Q: The target is the core-binding domain of the tyrosine recombinase XerD from Leptospira interrogans: SSHNNLLQNFQEYLSVEKGLSDNSIYSYGYDLNKFKNFLEKEHIDFLKVQADDIMRFLNEEKDRKISSKTIAREVVAIRQFYKFLK

The starting nanobody, numbered sequentially along its chain, is: EVQLVESGGRLVRTGGSLRLSCAASGSISGVFIMGWFRQAPGKEREVVALILSSGGRTWHADFVKGRFTISRDNAKNTVYLQMNSLKPEDTAVYYCAAFSWTSDYDYWGQGTQVTVSS

In silico complex, binder last:
Amino acid sequence: SSHNNLLQNFQEYLSVEKGLSDNSIYSYGYDLNKFKNFLEKEHIDFLKVQADDIMRFLNEEKDRKISSKTIAREVVAIRQFYKFLK
Amino acid sequence: EVQLVESGGRLVRTGGSLRLSCAASGSISGVFIMGWFRQAPGKEREVVALILSSGGRTWHADFVKGRFTISRDNAKNTVYLQMNSLKPEDTAVYYCAAFSWTSDYDYWGQGTQVTVSS
Repeated sequence: SSHNNLLQNFQEYLSVEKGLSDNSIYSYGYDLNKFKNFLEKEHIDFLKVQADDIMRFLNEEKDRKISSKTIAREVVAIRQFYKFLK
Repeated sequence: EVQLVESGGRLVRTGGSLRLSCAASGSISGVFIMGWFRQAPGKEREVVALILSSGGRTWHADFVKGRFTISRDNAKNTVYLQMNSLKPEDTAVYYCAAFSWTSDYDYWGQGTQVTVSS
């Protein structure tokens, strides 16, 4: 899907432009794929995400018992993803 | 362009309470989420609580279990963390953070030390 293409482009950006380790890139991709799936379920375009949508996603992650350390990284990753898109 | 100044961290006894404050100034119009993170020596940074910059919706980590509450004073551009029933494992440097749609940076304060003695 077009969302998968955007995420793949972001992961290449992290590798090529930011020089992140393979483990870091993989972890960001895994966590952002969860965000992608949430947006698809809610029928929200990546390019039209609102702050409240992000907060709702993070509350669902907490309900699934995702650790606070992972959620801290997810917030940063989501913010960096949207900087990349703009 | 955004400055975050934390205050309120100190030494307290187990069971005590603290209120942390984070005053935001500068070009805050692009900030969409603010929150509190913490990091203990030798541990990874973790999110404690988040709040929409517009106010309203909040997020709290499970480890706080209703002991900590994030809030915002809309008029003062200030975010608070009310910390009750403190435990030694809450000992950490607490950081205020702001996330902006428009900036190259995530904004972080310098941190305020919270130490909970047994």

A: All structures and changes in binding discussed here come from computation, not measurement.

Q: What does I33L+F99L do to the nanobody?

A: Predicted affinity rises, and this design becomes the parent sequence. In CDR1, Leu33 keeps isoleucine's contact with target Met55 but not Ile54. In CDR3, Leu99 keeps phenylalanine's contact with target Arg79 but not Val75. These reduced contacts don't explain the gain, and neither substitution can be credited alone.

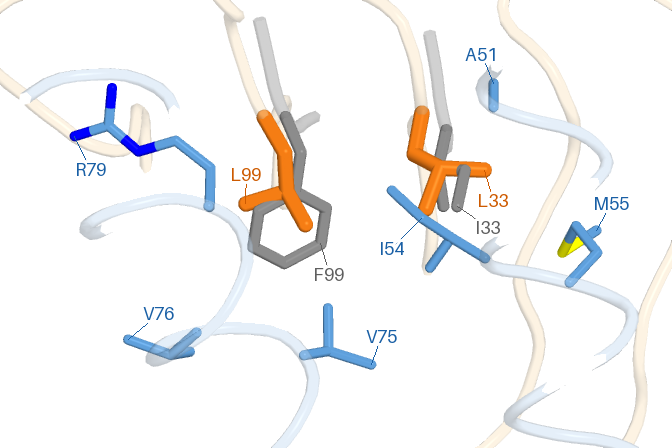
I33L+F99L near target Ile54, Met55, Val75 and Arg79, with old side chains gray, new ones orange and target residues blue. Only one of the repeated predictions is pictured each time, with dashes for its possible hydrogen bonds; a bond that most other predictions lack is treated as absent in the text.

Q: How does F32M+D106Y fare?

A: It is a far poorer predicted binder. Phe32 in CDR1 rests against target Ala51, Ile54 and Arg79, whereas methionine only grazes Ala51. In CDR3, Tyr106 trades aspartate's salt bridge with target Arg79 for contact with Val76. Framework Glu46 also lets go of target Ser68 and Lys69.

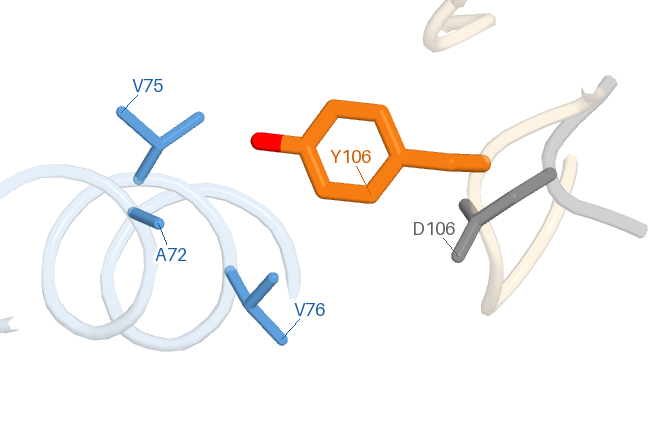
D106Y near target Ala72, Val75 and Val76, with the old binder laid onto the new pose.

Q: And F32W+R57K?

A: This design underperforms in silico. The bulkier Trp32 still meets target Ala51 and Ile54, but not Arg79. In CDR2, Lys57 preserves arginine's salt bridge to target Asp52, though both it and binder Leu50 lose target Met55.

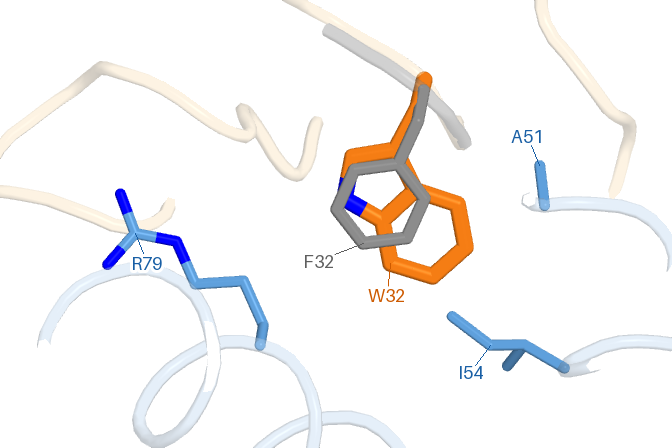
F32W beside target Ala51, Ile54 and Arg79.

Q: What about S100N+Y105F, both in CDR3?

A: Predicted affinity falls. In the parent sequence, Ser100, Ser103 and Tyr105 hydrogen-bond to target Arg79 through their backbones. Phe105 keeps its bond, but Asn100 has no stable contact and Ser103's bond disappears, which suggests a change in loop shape.

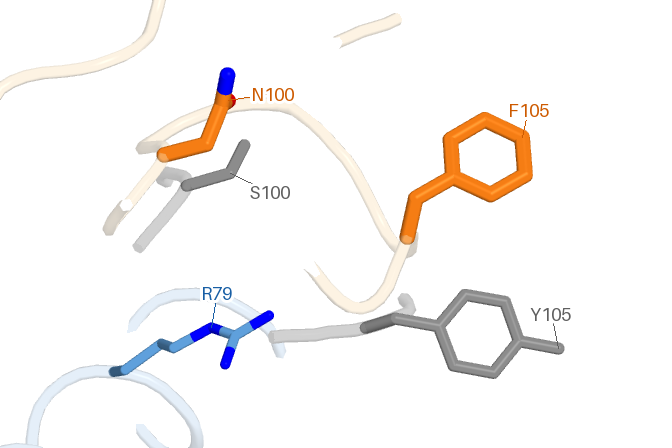
S100N+Y105F around target Arg79.

Q: What happens with R57K alone?

A: Predicted affinity is essentially unchanged, and the parent sequence stays. Lysine again supplies the positive charge for target Asp52, and losing the contacts with target Met55 appears to cost little. That points to F32W as the liability in the earlier pair.

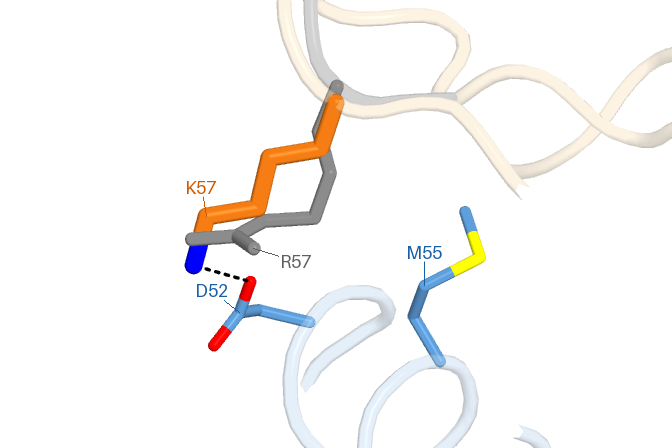
R57K beside target Asp52 and Met55.

Q: How does L52K+W101V compare?

A: It is a poorer predicted binder. In CDR2, Lys52 gains a salt bridge to target Asp52 but gives up leucine's contact with Met55. In CDR3, Trp101 spans target Ile54, Tyr82 and Lys86, while the small valine reaches only Tyr82. The lost nonpolar contact may outweigh the new charge pair.

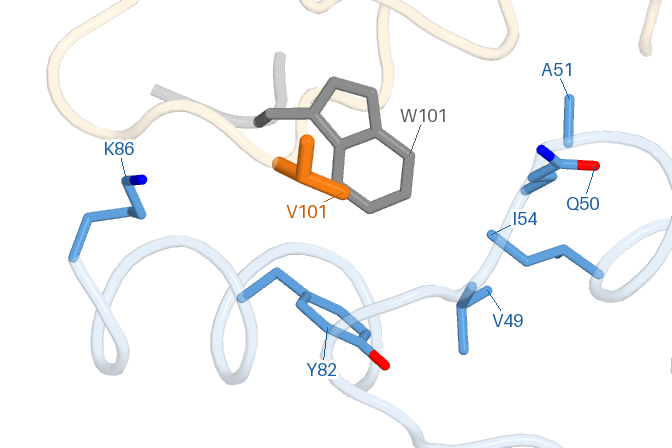
W101V among target Ile54, Tyr82 and Lys86.

Q: What comes of L33A+S103A?

A: Predicted affinity falls sharply. Ala33 no longer reaches target Met55, whereas Ala103 retains the backbone hydrogen bond to target Arg79. Shortening the hydrophobic side chain at 33 is the likelier cause, although the pair doesn't isolate it.

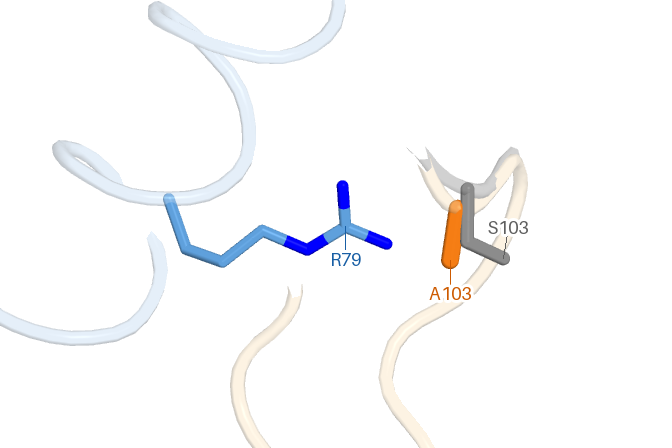
S103A next to target Arg79.

Q: And L33M+S103W, at the same positions?

A: It performs about level with the parent sequence in silico and is not carried forward. Met33 touches target Ile54 as well as Met55. Trp103 loses the backbone bond to target Arg79 and only brushes Lys83 and Lys86. Gains and losses may cancel.

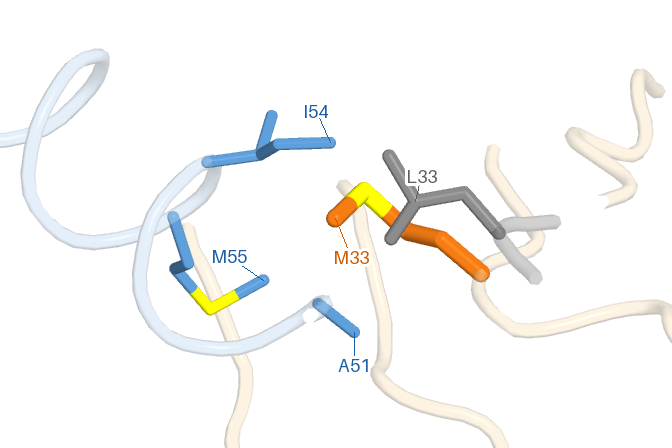
L33M beside target Ala51, Ile54 and Met55.

Q: What does R57K+Y105D give?

A: It gives a better predicted binder, which becomes the parent sequence. Lys57 holds target Asp52 and Met55, and Asp105 keeps tyrosine's backbone bond to target Arg79. Since R57K alone is neutral, Y105D probably supplies the gain. A negative charge near that arginine may help, though no new salt bridge appears.

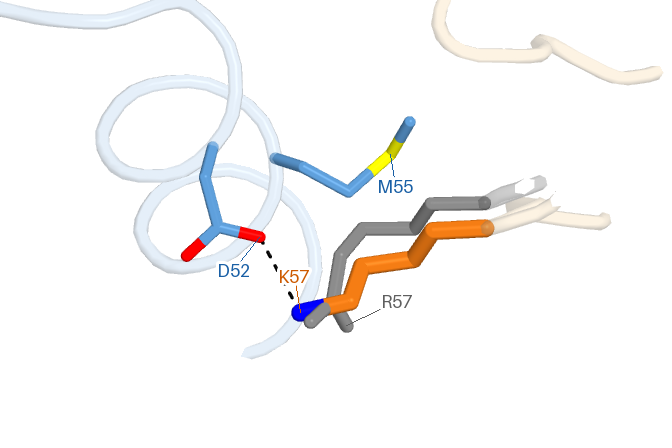
R57K with target Asp52 and Met55.

Q: What is the effect of W101L?

A: The design underperforms in silico. Trp101 lies against target Gln50, Ile54 and Tyr82, and leucine keeps only Tyr82. As a lone substitution, this suggests that hydrophobicity is not enough here and that the breadth of the indole ring matters.

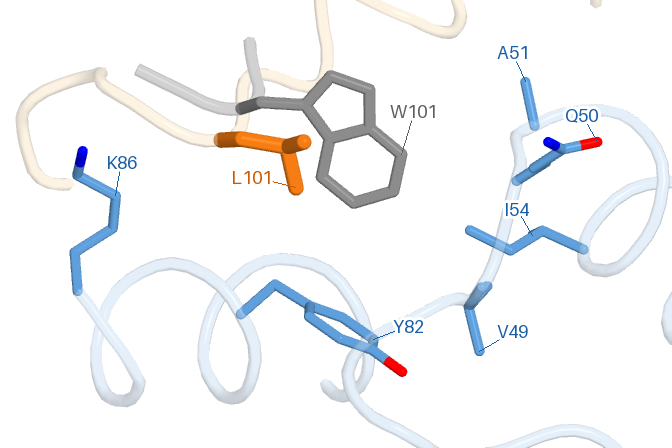
W101L among target Gln50, Ile54 and Tyr82.

Q: How about F32M+S103Q?

A: Predicted affinity drops. Met32 retains target Ala51 but loses phenylalanine's contact with Ile54, while Gln103 makes the same backbone bond to target Arg79 as serine. The missing phenyl ring is the more plausible cause.

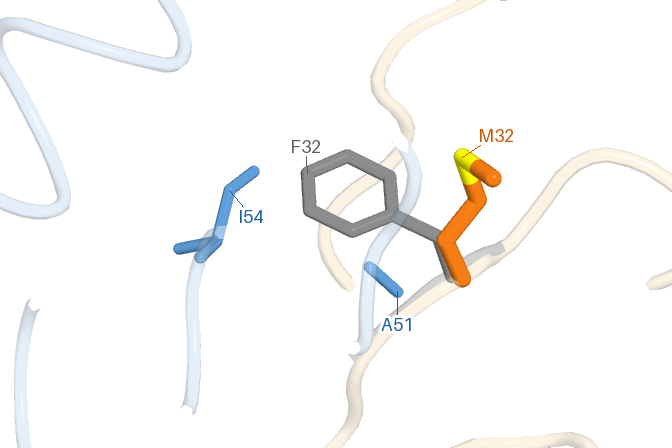
F32M beside target Ala51 and Ile54.

Q: Where does L52S+W101R land?

A: It lands far below the parent sequence in predicted affinity. Leu52 covers target Ala51, Asp52 and Met55, a patch that serine scarcely reaches. Arg101 replaces tryptophan's packing with a hydrogen bond to the backbone of target Val49. Binder Ser100 and Ser103 also lose their bonds to target Arg79. Polar groups seem a poor exchange for these nonpolar surfaces.

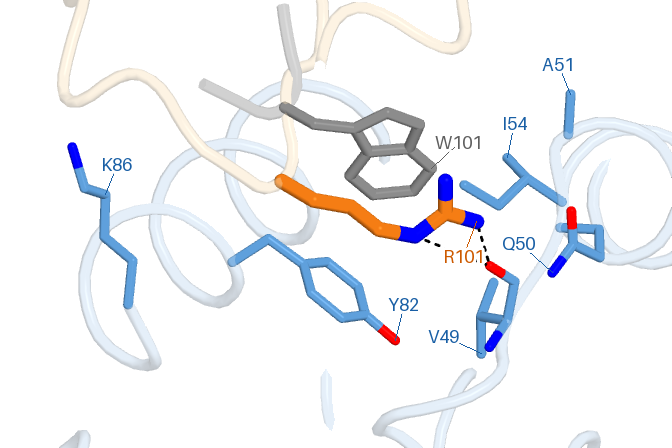
W101R near target Val49, Gln50, Ile54 and Tyr82.

Q: And L52G+D104S?

A: This is a much poorer predicted binder. With no side chain, Gly52 keeps only a faint contact with target Met55. In CDR3, Ser104 preserves aspartate's backbone bond to target Lys83, but nearby Ser100 and Ser103 lose theirs to target Arg79. Either substitution could contribute.

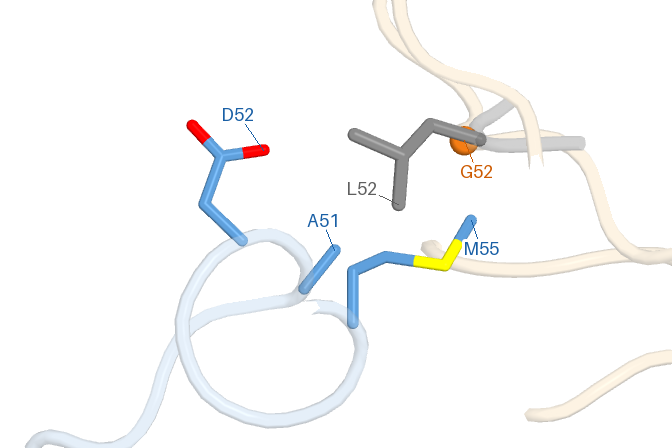
L52G beside target Ala51, Asp52 and Met55.

Q: What does W59L do in CDR2?

A: It outperforms the parent sequence in silico and takes its place. Leu59 keeps contact with target Leu58, Asn59 and Lys62, giving up Met55, Ile71 and tryptophan's hydrogen bonds. Meanwhile, binder Leu33 and Leu50 regain target Met55, and the backbone of binder Thr58 bonds to target Asn59. The smaller side chain may let its neighbours settle closer to this helix.

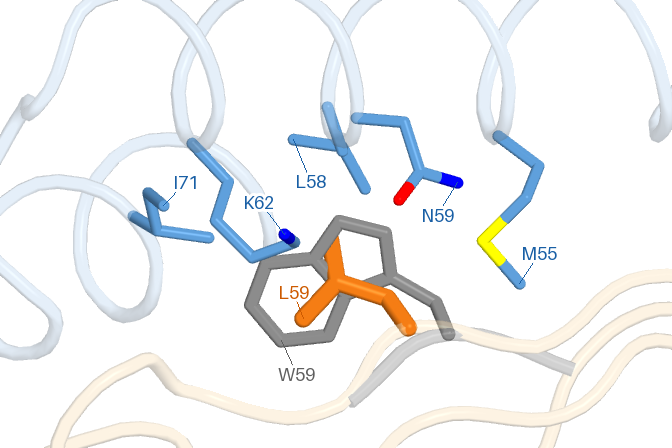
W59L among target Met55, Leu58, Asn59, Lys62 and Ile71.

Q: What about L99K+S100R?

A: Predicted affinity falls steeply. In the parent sequence, Leu99 sits against target Val75 and Arg79, and binder Ser100 skims that arginine. The new design cannot be placed reliably, so its contacts are unknown. Repulsion between the added positive charges and target Arg79 is one possibility.

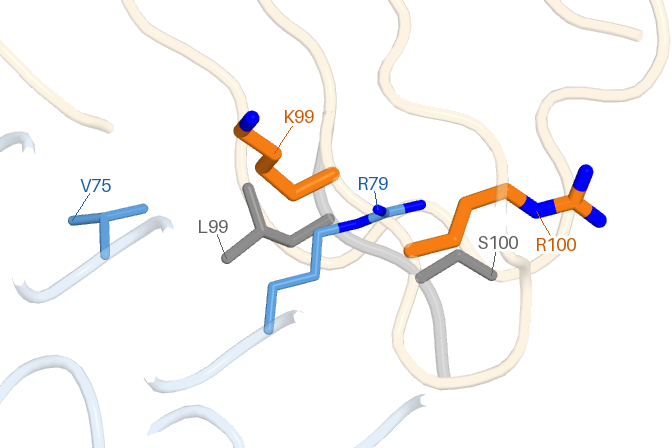
L99K+S100R with target Val75 and Arg79.

Q: How does K57S+L99Y perform?

A: It underperforms in silico. Ser57 loses the salt bridge to target Asp52 and only grazes Met55 and Asn59. Tyr99 meets target Val75 and Arg79 as leucine does, but binder Leu33 loses target Met55 and framework Phe37 loses target Val75. Both the missing charge and the extra bulk may matter.

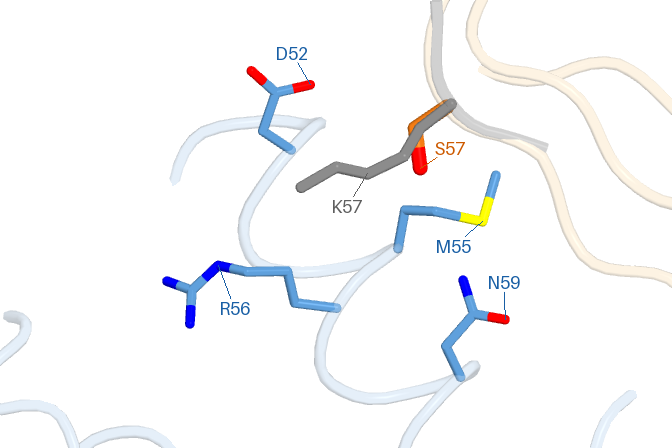
K57S near target Asp52, Met55 and Asn59.

Q: And L99Y+W101M?

A: The result is a far poorer predicted binder. Tyr99 again keeps leucine's partners, with the same losses at binder Leu33 and Phe37. Trp101 contacts target Val49, Gln50, Ala51, Ile54 and Tyr82, and its backbone bonds to Lys86. Methionine retains only Ile54, consistent with a need for the broad ring.

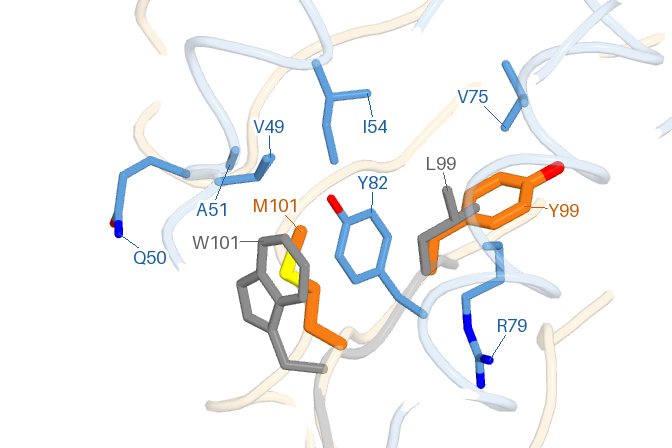
L99Y+W101M among target Ile54, Val75, Arg79 and Tyr82.

Q: What happens with L50W+D106S?

A: It underperforms by a wide margin in silico. The substitutions replace CDR2's Leu50, which touches target Met55, and CDR3's Asp106, which forms a salt bridge with target Arg79 and a hydrogen bond with Gln80. No trustworthy arrangement of the complex emerges, so crowding at 50 and lost charge pairing at 106 remain conjectures.

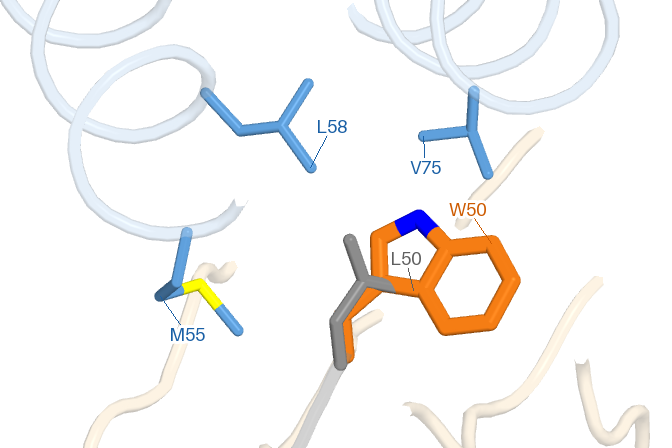
L50W near target Met55, Leu58 and Val75.

Q: Which design is best overall?

A: The one carrying I33L+R57K+W59L+F99L+Y105D is a far better predicted binder than the start, with a confidently modelled interface. Its sequence is: EVQLVESGGRLVRTGGSLRLSCAASGSISGVFLMGWFRQAPGKEREVVALILSSGGKTLHADFVKGRFTISRDNAKNTVYLQMNSLKPEDTAVYYCAALSWTSDDDYWGQGTQVTVSS

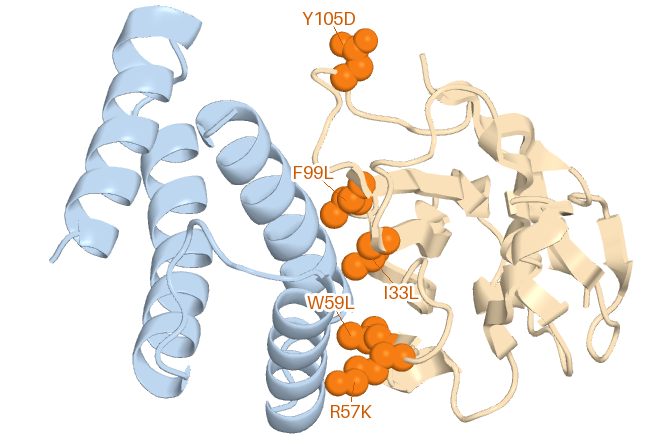
The whole final complex, with the target pale blue, the binder pale orange and side chains that differ from the start as orange spheres.

Q: What does this target want from a binder?

A: The predictions favor hydrophobic cover for target Ala51, Ile54 and Met55, supplied by binder Phe32, Leu33, Leu50, Leu52 and Trp101, whose ring also reaches target Tyr82. The preferred size depends on the site: tryptophan at 101, phenylalanine at 32, and the more compact leucine at 59 and probably 99.

Around that patch, they favor complementary charges, with lysine or arginine at binder position 57 for target Asp52, and aspartates at 105 and 106 near target Arg79. The framework contributes too, as Phe37, Glu46 and Val47 meet the target helix running through Ser68, Ala72 and Val75, though no substitution tests them.

The predictions disfavor shrinking binder Trp101. On the less certain evidence of paired substitutions, they also disfavor replacing Phe32, small or polar residues at 33 and 52, a bulky ring at 50, positive charges at 99 and 100, and removing the charge at 57 or 106.